# Nanobody mutants against an Arm DNA-binding domain-containing protein

Target, an Arm DNA-binding domain-containing protein from Enterobacteriaceae: MKLFRFSKVKIAELPTPEHGQVEYGDTEVNGLRVRVGSSGVKSFCISRKRNGKFIRATLGRFPDLSVDNARAIAMVLLGEVATTGINPNIAKRTNNKAM

Starting nanobody, numbered sequentially along the chain: DVQLVESGGGLVQPGGSLRLSCAASGFTSSLRIMGWFRQAPGKEREFIGAIVVSINIPYYAISERGRFTISRDNSKNTLYLQMNSLRPEDTAVYYCAATSSPFTTGREPEDYDYWGQGTLVTVSS

Backbone model:
């Protein structure tokens, strides 16, 4: 997956694939991506794998959702996971005393 | 405790629009994520989207785009779901949900601590 520092100009210039979708990752916020479909629609999403579980959420369309706002959502949602180093569901189980 | 009350459901024709409201009351200052779910007869509860309360920015189910918009009025502690271009398959009970939990994406029903009783939306063909 190709990475670059997201900006409105750079995202606007991304090529439209002939088929399927292409995803690009933000260098500023790990796990934030922009997805470009063959229709030319660009959407922000978050994606992370933890404990074999794939966590993914679509955040909104570029440019209606700005780069700054997409980063803010991603940092809150992924930062909570990244801060603990534990999947939220696993953290709740661990807090219920596993010893 | 937090109490959630949905309103705005009803009968609407295909192609129509409807705005649902969810009034939150009680100990609402700790809420982190509020979301919308729906459940059609005989189907599992389906995630529509949610809003991160602290930054007031919504996000949506992977499959959802363009017809539904989530917003929140901070001054009224009220979450909204604007539904446009409604179709018969949108017929369901719509639920508002909220959580104070710090380690969740809010995409699963199990992520939420508080639930409304639901409001019925019927789209007649």
């Amino acid at each position: 997956m190709k990475l670059f520092r997201f900006s409105k100009v750079k995202i606007a210039e991304l090529p439209t694939p002939e088929h399927g979708q292409v995803e690009y990752g933000d260098t500023e916020v790990n796990g934030l991506r922009v997805r470009v479909g063959s229709s030319g629609v660009k959407s922000f999403c978050i994606s992370r794998k933890r404990n074999g579980k794939f966590i993914r959420a679509t955040l909104g369309r570029f440019p209606d959702l700005s780069v700054d706002n997409a980063r803010a959502i991603a940092m809150v949602l992924l930062g909570e996971v990244a801060t603990t180093g534990i999947n939220p569901n696993i953290a709740k189980r661990t807090n219920n005393k596993a010893m | 405790d937090v109490q959630l009350v949905e309103s705005g459901g009803g009968l609407v024709q295909p192609g129509g629009s409807l705005r649902l409201s969810c009034a939150a009351s009680g100990f609402t200052s700790s809420l982190r994520i509020m979301g919308w779910f729906r459940q059609a007869p005989g189907k599992e509860r389906e995630f529509i989207g949610a809003i991160v309360v602290s930054i007031n920015i919504p996000y949506y189910a992977i499959s959802e785009r363009g017809r539904f918009t989530i917003s929140r009025d901070n001054s009224k502690n009220t979450l909204y779901l604007q539904m446009n271009s409604l179709r018969p398959e949108d017929t369901a009970v719509y639920y508002c949900a909220a959580t104070s939990s710090p380690f969740t994406t809010g995409r699963e029903p199990e992520d939420y601590d508080y639930w409304g009783q639901g409001t019925l939306v019927t789209v007649s063909s």

All structures were modelled, and effects on binding were computed from them rather than measured.

## 1. R107N

Predicted binding was much stronger with R107N than for the starting nanobody. In CDR3, the arginine had rested against target A57, whereas the shorter, neutral asparagine only grazed A57 and T58. Removing a positive charge near a basic target may have helped, though the contacts alone did not explain the gain. This mutant became the parent.

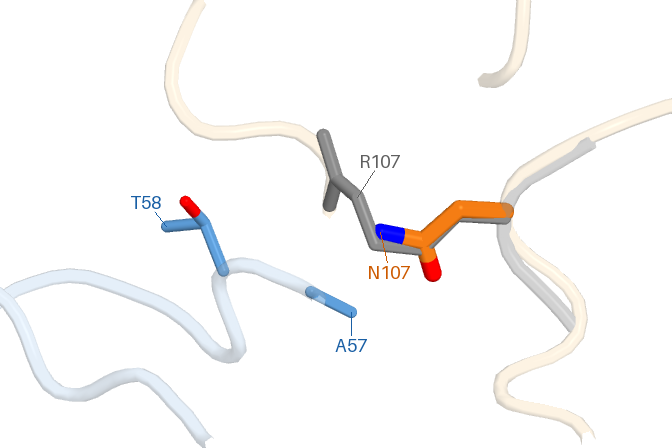
R107N near target A57 and T58, with the old binder overlaid on the new pose (old side chain gray, new one orange, target residues blue). Here and below, any dashes link polar atoms that lie close in one sampled model; the text follows the consensus of the predictions, so the two can differ.

## 2. S100W

S100W weakened predicted binding and was dropped. The CDR3 serine had made no consistent contact, and tryptophan merely brushed target A98. The binder shifted, its R32 gaining a hydrogen bond to the backbone of target L77 while its Y59 lost packing against that leucine. The bulky ring probably disturbed more than it added.

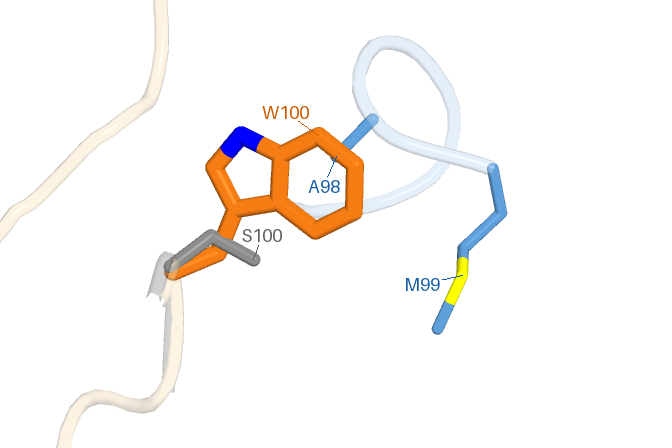
S100W near target A98 and M99, with the old binder overlaid on the new pose.

## 3. P102Y

P102Y left predicted binding about the same, so the parent stayed. The CDR3 proline had lightly touched target K53, while tyrosine lay against target E80 and A91. The added packing brought no evident benefit.

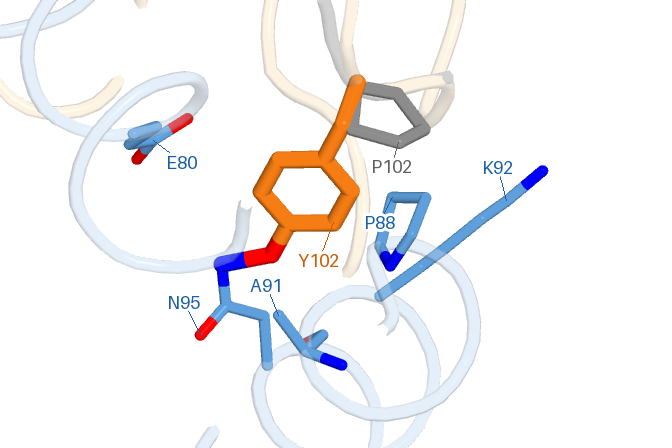
P102Y near target E80 and A91, with the old binder overlaid on the new pose.

## 4. V52I

V52I made little difference to predicted binding and was not kept. This CDR2 residue still met target I73 and V76 and now reached L77. In the shifted pose, binder N107 gained a hydrogen bond to the target T58 backbone, but binder I33 lost its packing on L77, and the binder F103 backbone lost its hydrogen bond to target K53. Gains and losses may have cancelled.

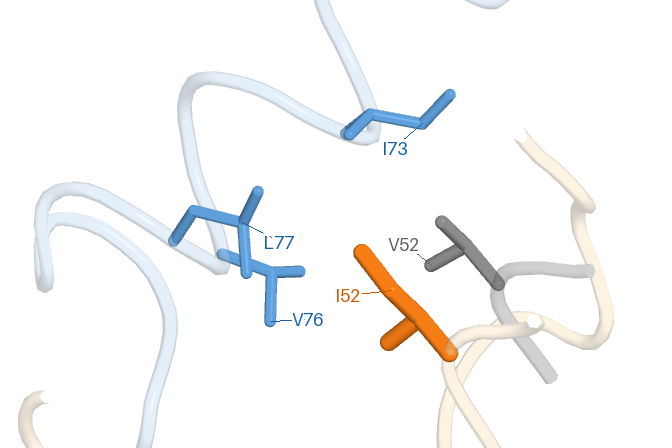
V52I beside target I73, V76 and L77.

## 5. I57M

Predicted binding became much weaker with I57M, which was discarded. Both versions of this CDR2 residue contacted target N69 and I73, but the pose moved, separating binder V52 from I73 and breaking the bond from binder F103 to target K53. Stiff, branched isoleucine may seat the loop better than flexible methionine.

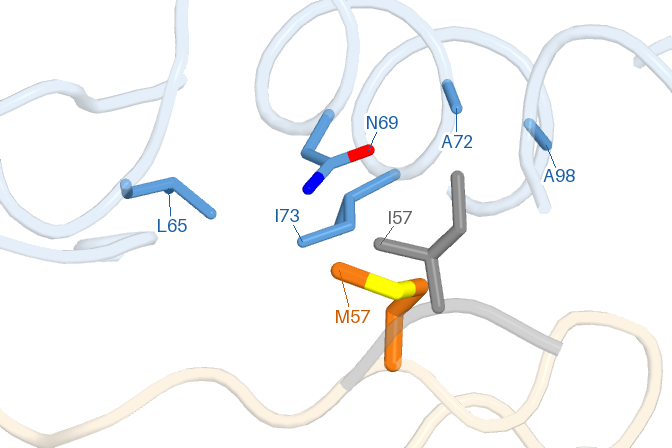
I57M beside target N69, A72 and I73.

## 6. F27M

The F27M mutant roughly matched the parent in predicted binding and did not replace it. Neither residue at this CDR1 position engaged the target consistently. The pose shifted and binder F103 again lost its bond to target K53, suggesting that this bond mattered little.

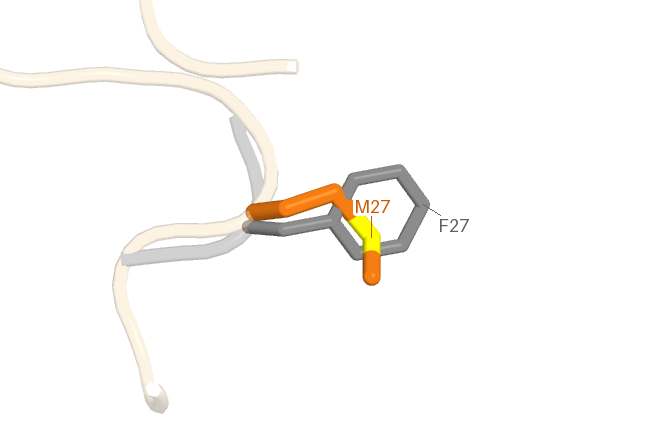
F27M, with the old binder overlaid on the new pose and no target residue close enough to draw.

## 7. R32T

R32T gave weaker predicted binding, so arginine stayed. From CDR1 it had hydrogen-bonded to the backbone of target V76, which the shorter threonine apparently could not reach. The binder's framework also lost contacts: the backbone hydrogen bond from Y60 to target L59, and the packing of R65 against target R61.

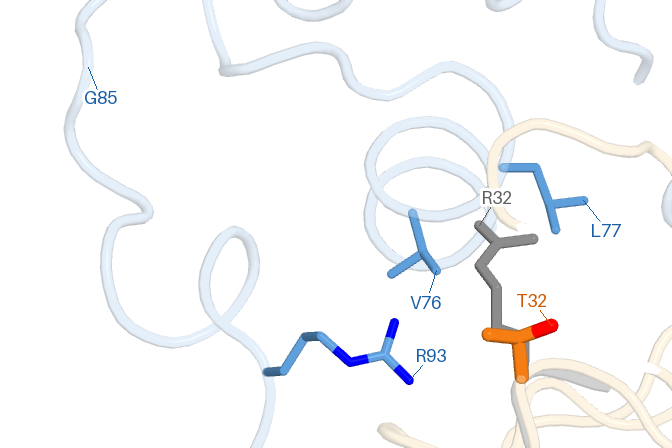
R32T near target V76 and L77.

## 8. S30F

Predicted binding was essentially unchanged by S30F, and the parent was retained. Although the pose moved, neither serine nor phenylalanine found a lasting partner from this CDR1 position.

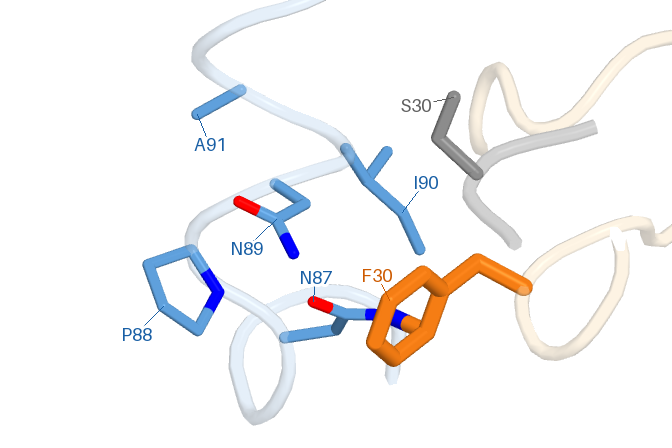
S30F near target residues N87 through A91.

## 9. I55L

With I55L, predicted binding was weaker, and the change was set aside. Leucine met the same helical target residues from CDR2: A72, I73 and V76. Binder T105 gained packing against target I46, while binder F103 lost its bond to target K53. These contacts did not clearly explain the decline, but isoleucine's branching may fit the helix better.

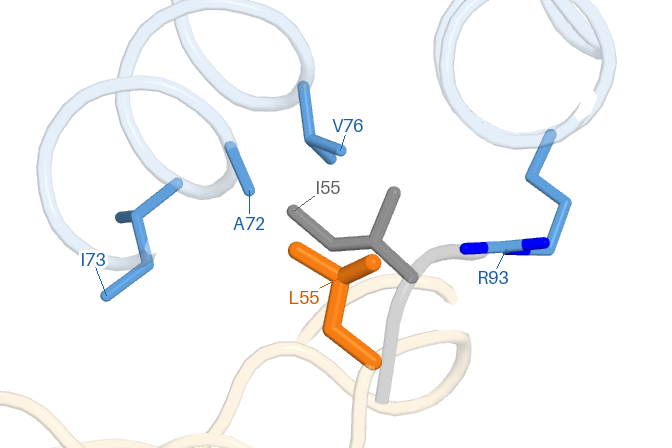
I55L against target A72, I73 and V76.

## 10. I33N

I33N made predicted binding much weaker and was rejected. The CDR1 isoleucine had packed against target L77, which asparagine only skimmed. The binder shifted, losing the hydrogen bonds from its Y60 and F103 to target L59 and K53, respectively. A polar amide was probably a poor partner for the leucine's hydrocarbon surface.

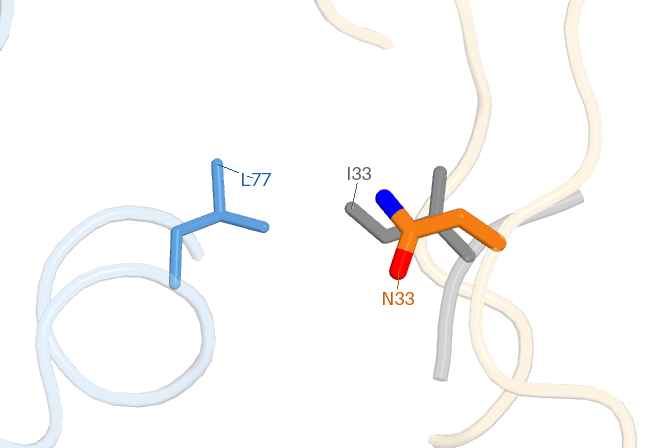
I33N beside target L77.

## 11. I55Y

Predicted binding was far weaker for I55Y, and the parent stood. Isoleucine had covered target A72, I73 and V76, but the mutant could not be placed reliably, leaving its contacts uncertain. Together with I55L, this suggested that the CDR2 site was sensitive to side-chain shape.

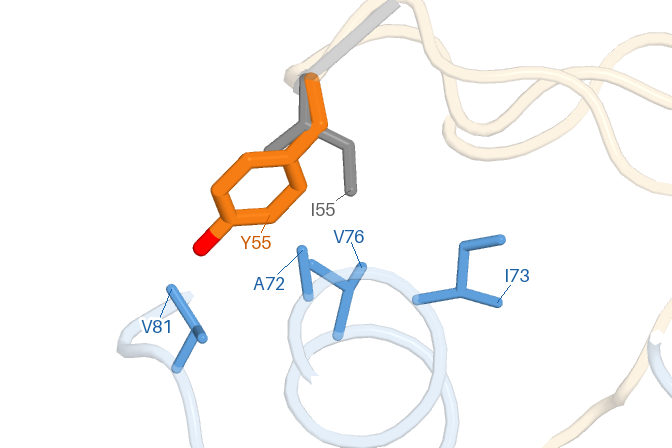
I55Y overlaid on the parent's pose, near target A72, I73 and V76.

## 12. T104S

T104S strengthened predicted binding and joined R107N in the parent. Both residues only grazed target L77 from CDR3, so the difference seemed to lie elsewhere. Binder I62 gained packing against target S43 and G60, and binder N107 hydrogen-bonded to the target T58 backbone, although binder F103 lost its bond to target K53. Removing a methyl group may have let the loop settle more favorably.

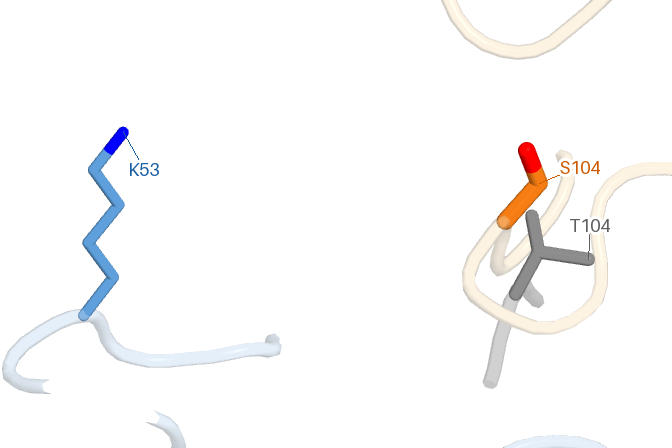
T104S near target K53.

## 13. T105G

Predicted binding was stronger with T105G, which was carried forward alongside T104S/R107N. The CDR3 threonine had rested on target A57, whereas glycine lightly touched target I55, A57 and L77. The pose shifted and binder V52 gained packing against L77. Losing the side chain plausibly gave the binder room or flexibility to sit closer to the helix.

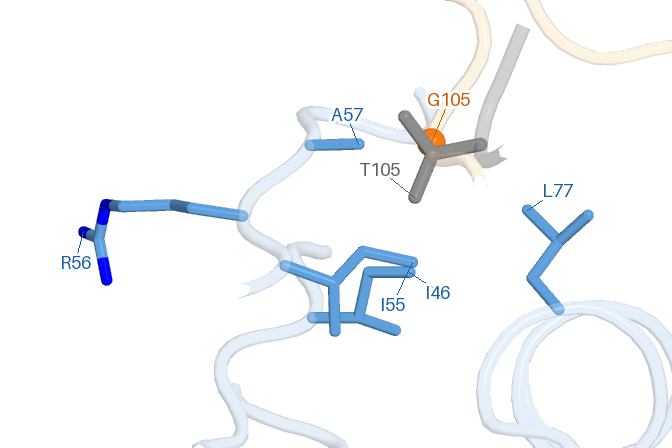
T105G near target I55, A57 and L77.

## 14. I57Y

I57Y led to much weaker predicted binding and was not adopted. In CDR2, isoleucine had contacted target N69 and I73. Tyrosine hydrogen-bonded to the target L59 backbone and lay against target L59, I73, I90 and T94, but in a different pose. As with methionine, the longer side chain seemed incompatible with the parent's fit.

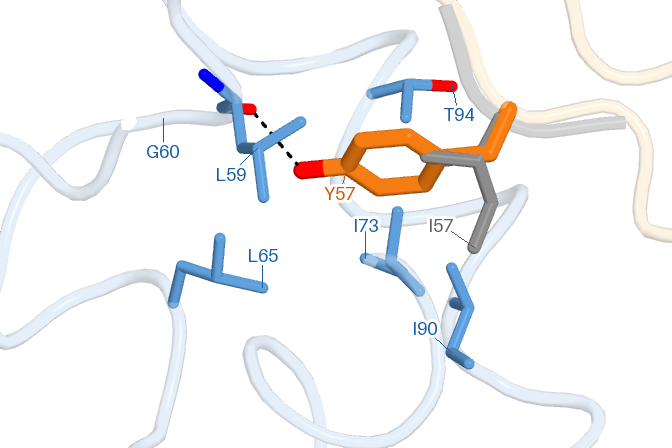
I57Y near target L59, I73, I90 and T94, with the old binder overlaid on the new pose.

## 15. S29G

S29G had no appreciable effect on predicted binding, so serine remained. Neither residue made steady contact with the target, as at nearby CDR1 positions 27 and 30.

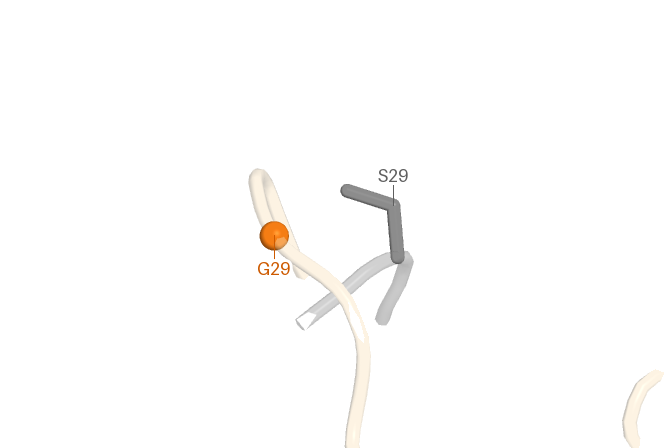
S29G, with the old binder overlaid on the new pose and no target residue close enough to draw.

## 16. G105Y

G105Y left predicted binding far weaker, and glycine was kept. Where glycine had made only glancing contact from CDR3, tyrosine packed against target I46, R48, I55, A57, L77 and L78 and hydrogen-bonded to R48. Binder R65 also came against the like-charged target R61. The richer contacts did not account for the loss, but glycine's advantage over both threonine and tyrosine suggested that bulk here was costly.

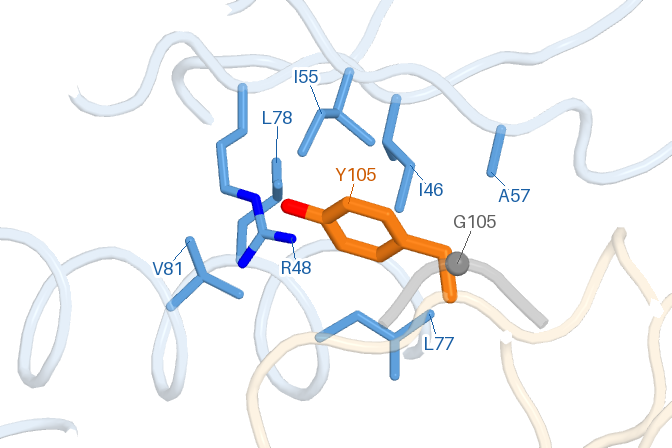
G105Y among target I46, R48, I55, A57, L77 and L78, with the old binder overlaid on the new pose.

## Final design and what the predictions favor

The best design was T104S/T105G/R107N, with a confidently modelled interface and much stronger predicted binding than the starting nanobody.

Final sequence: DVQLVESGGGLVQPGGSLRLSCAASGFTSSLRIMGWFRQAPGKEREFIGAIVVSINIPYYAISERGRFTISRDNSKNTLYLQMNSLRPEDTAVYYCAATSSPFSGGNEPEDYDYWGQGTLVTVSS

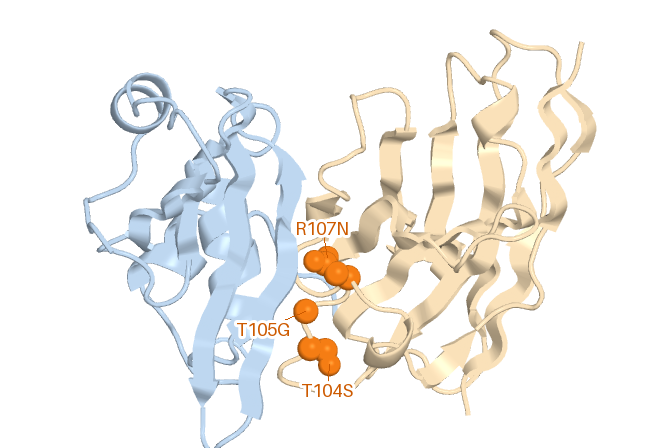
The final complex, with the target pale blue, the binder pale orange and the changed side chains as orange spheres.

The predictions favor branched hydrophobic side chains against the target helix bearing A72, I73, V76 and L77. Binder I33, V52, I55 and I57 covered this surface along with Y59, while R32 reached the target backbone. Position 52 tolerated isoleucine, but every replacement tried at 32, 33, 55 and 57 weakened predicted binding. Binder Y60 bonded to the target L59 backbone, binder I62 met target S43 and T58, and binder F103 met target R50 and K53, though these positions, like Y59, were never varied.

In CDR3, the predictions favor small, neutral residues: serine at 104, glycine at 105, and asparagine at 107 beside target A57 and T58. They disfavor large aromatics at binder positions 55, 57, 100 and 105, a polar residue at 33, and a short side chain at 32. Even conservative changes at 55 and 57 appear best avoided, since the models preferred isoleucine at both.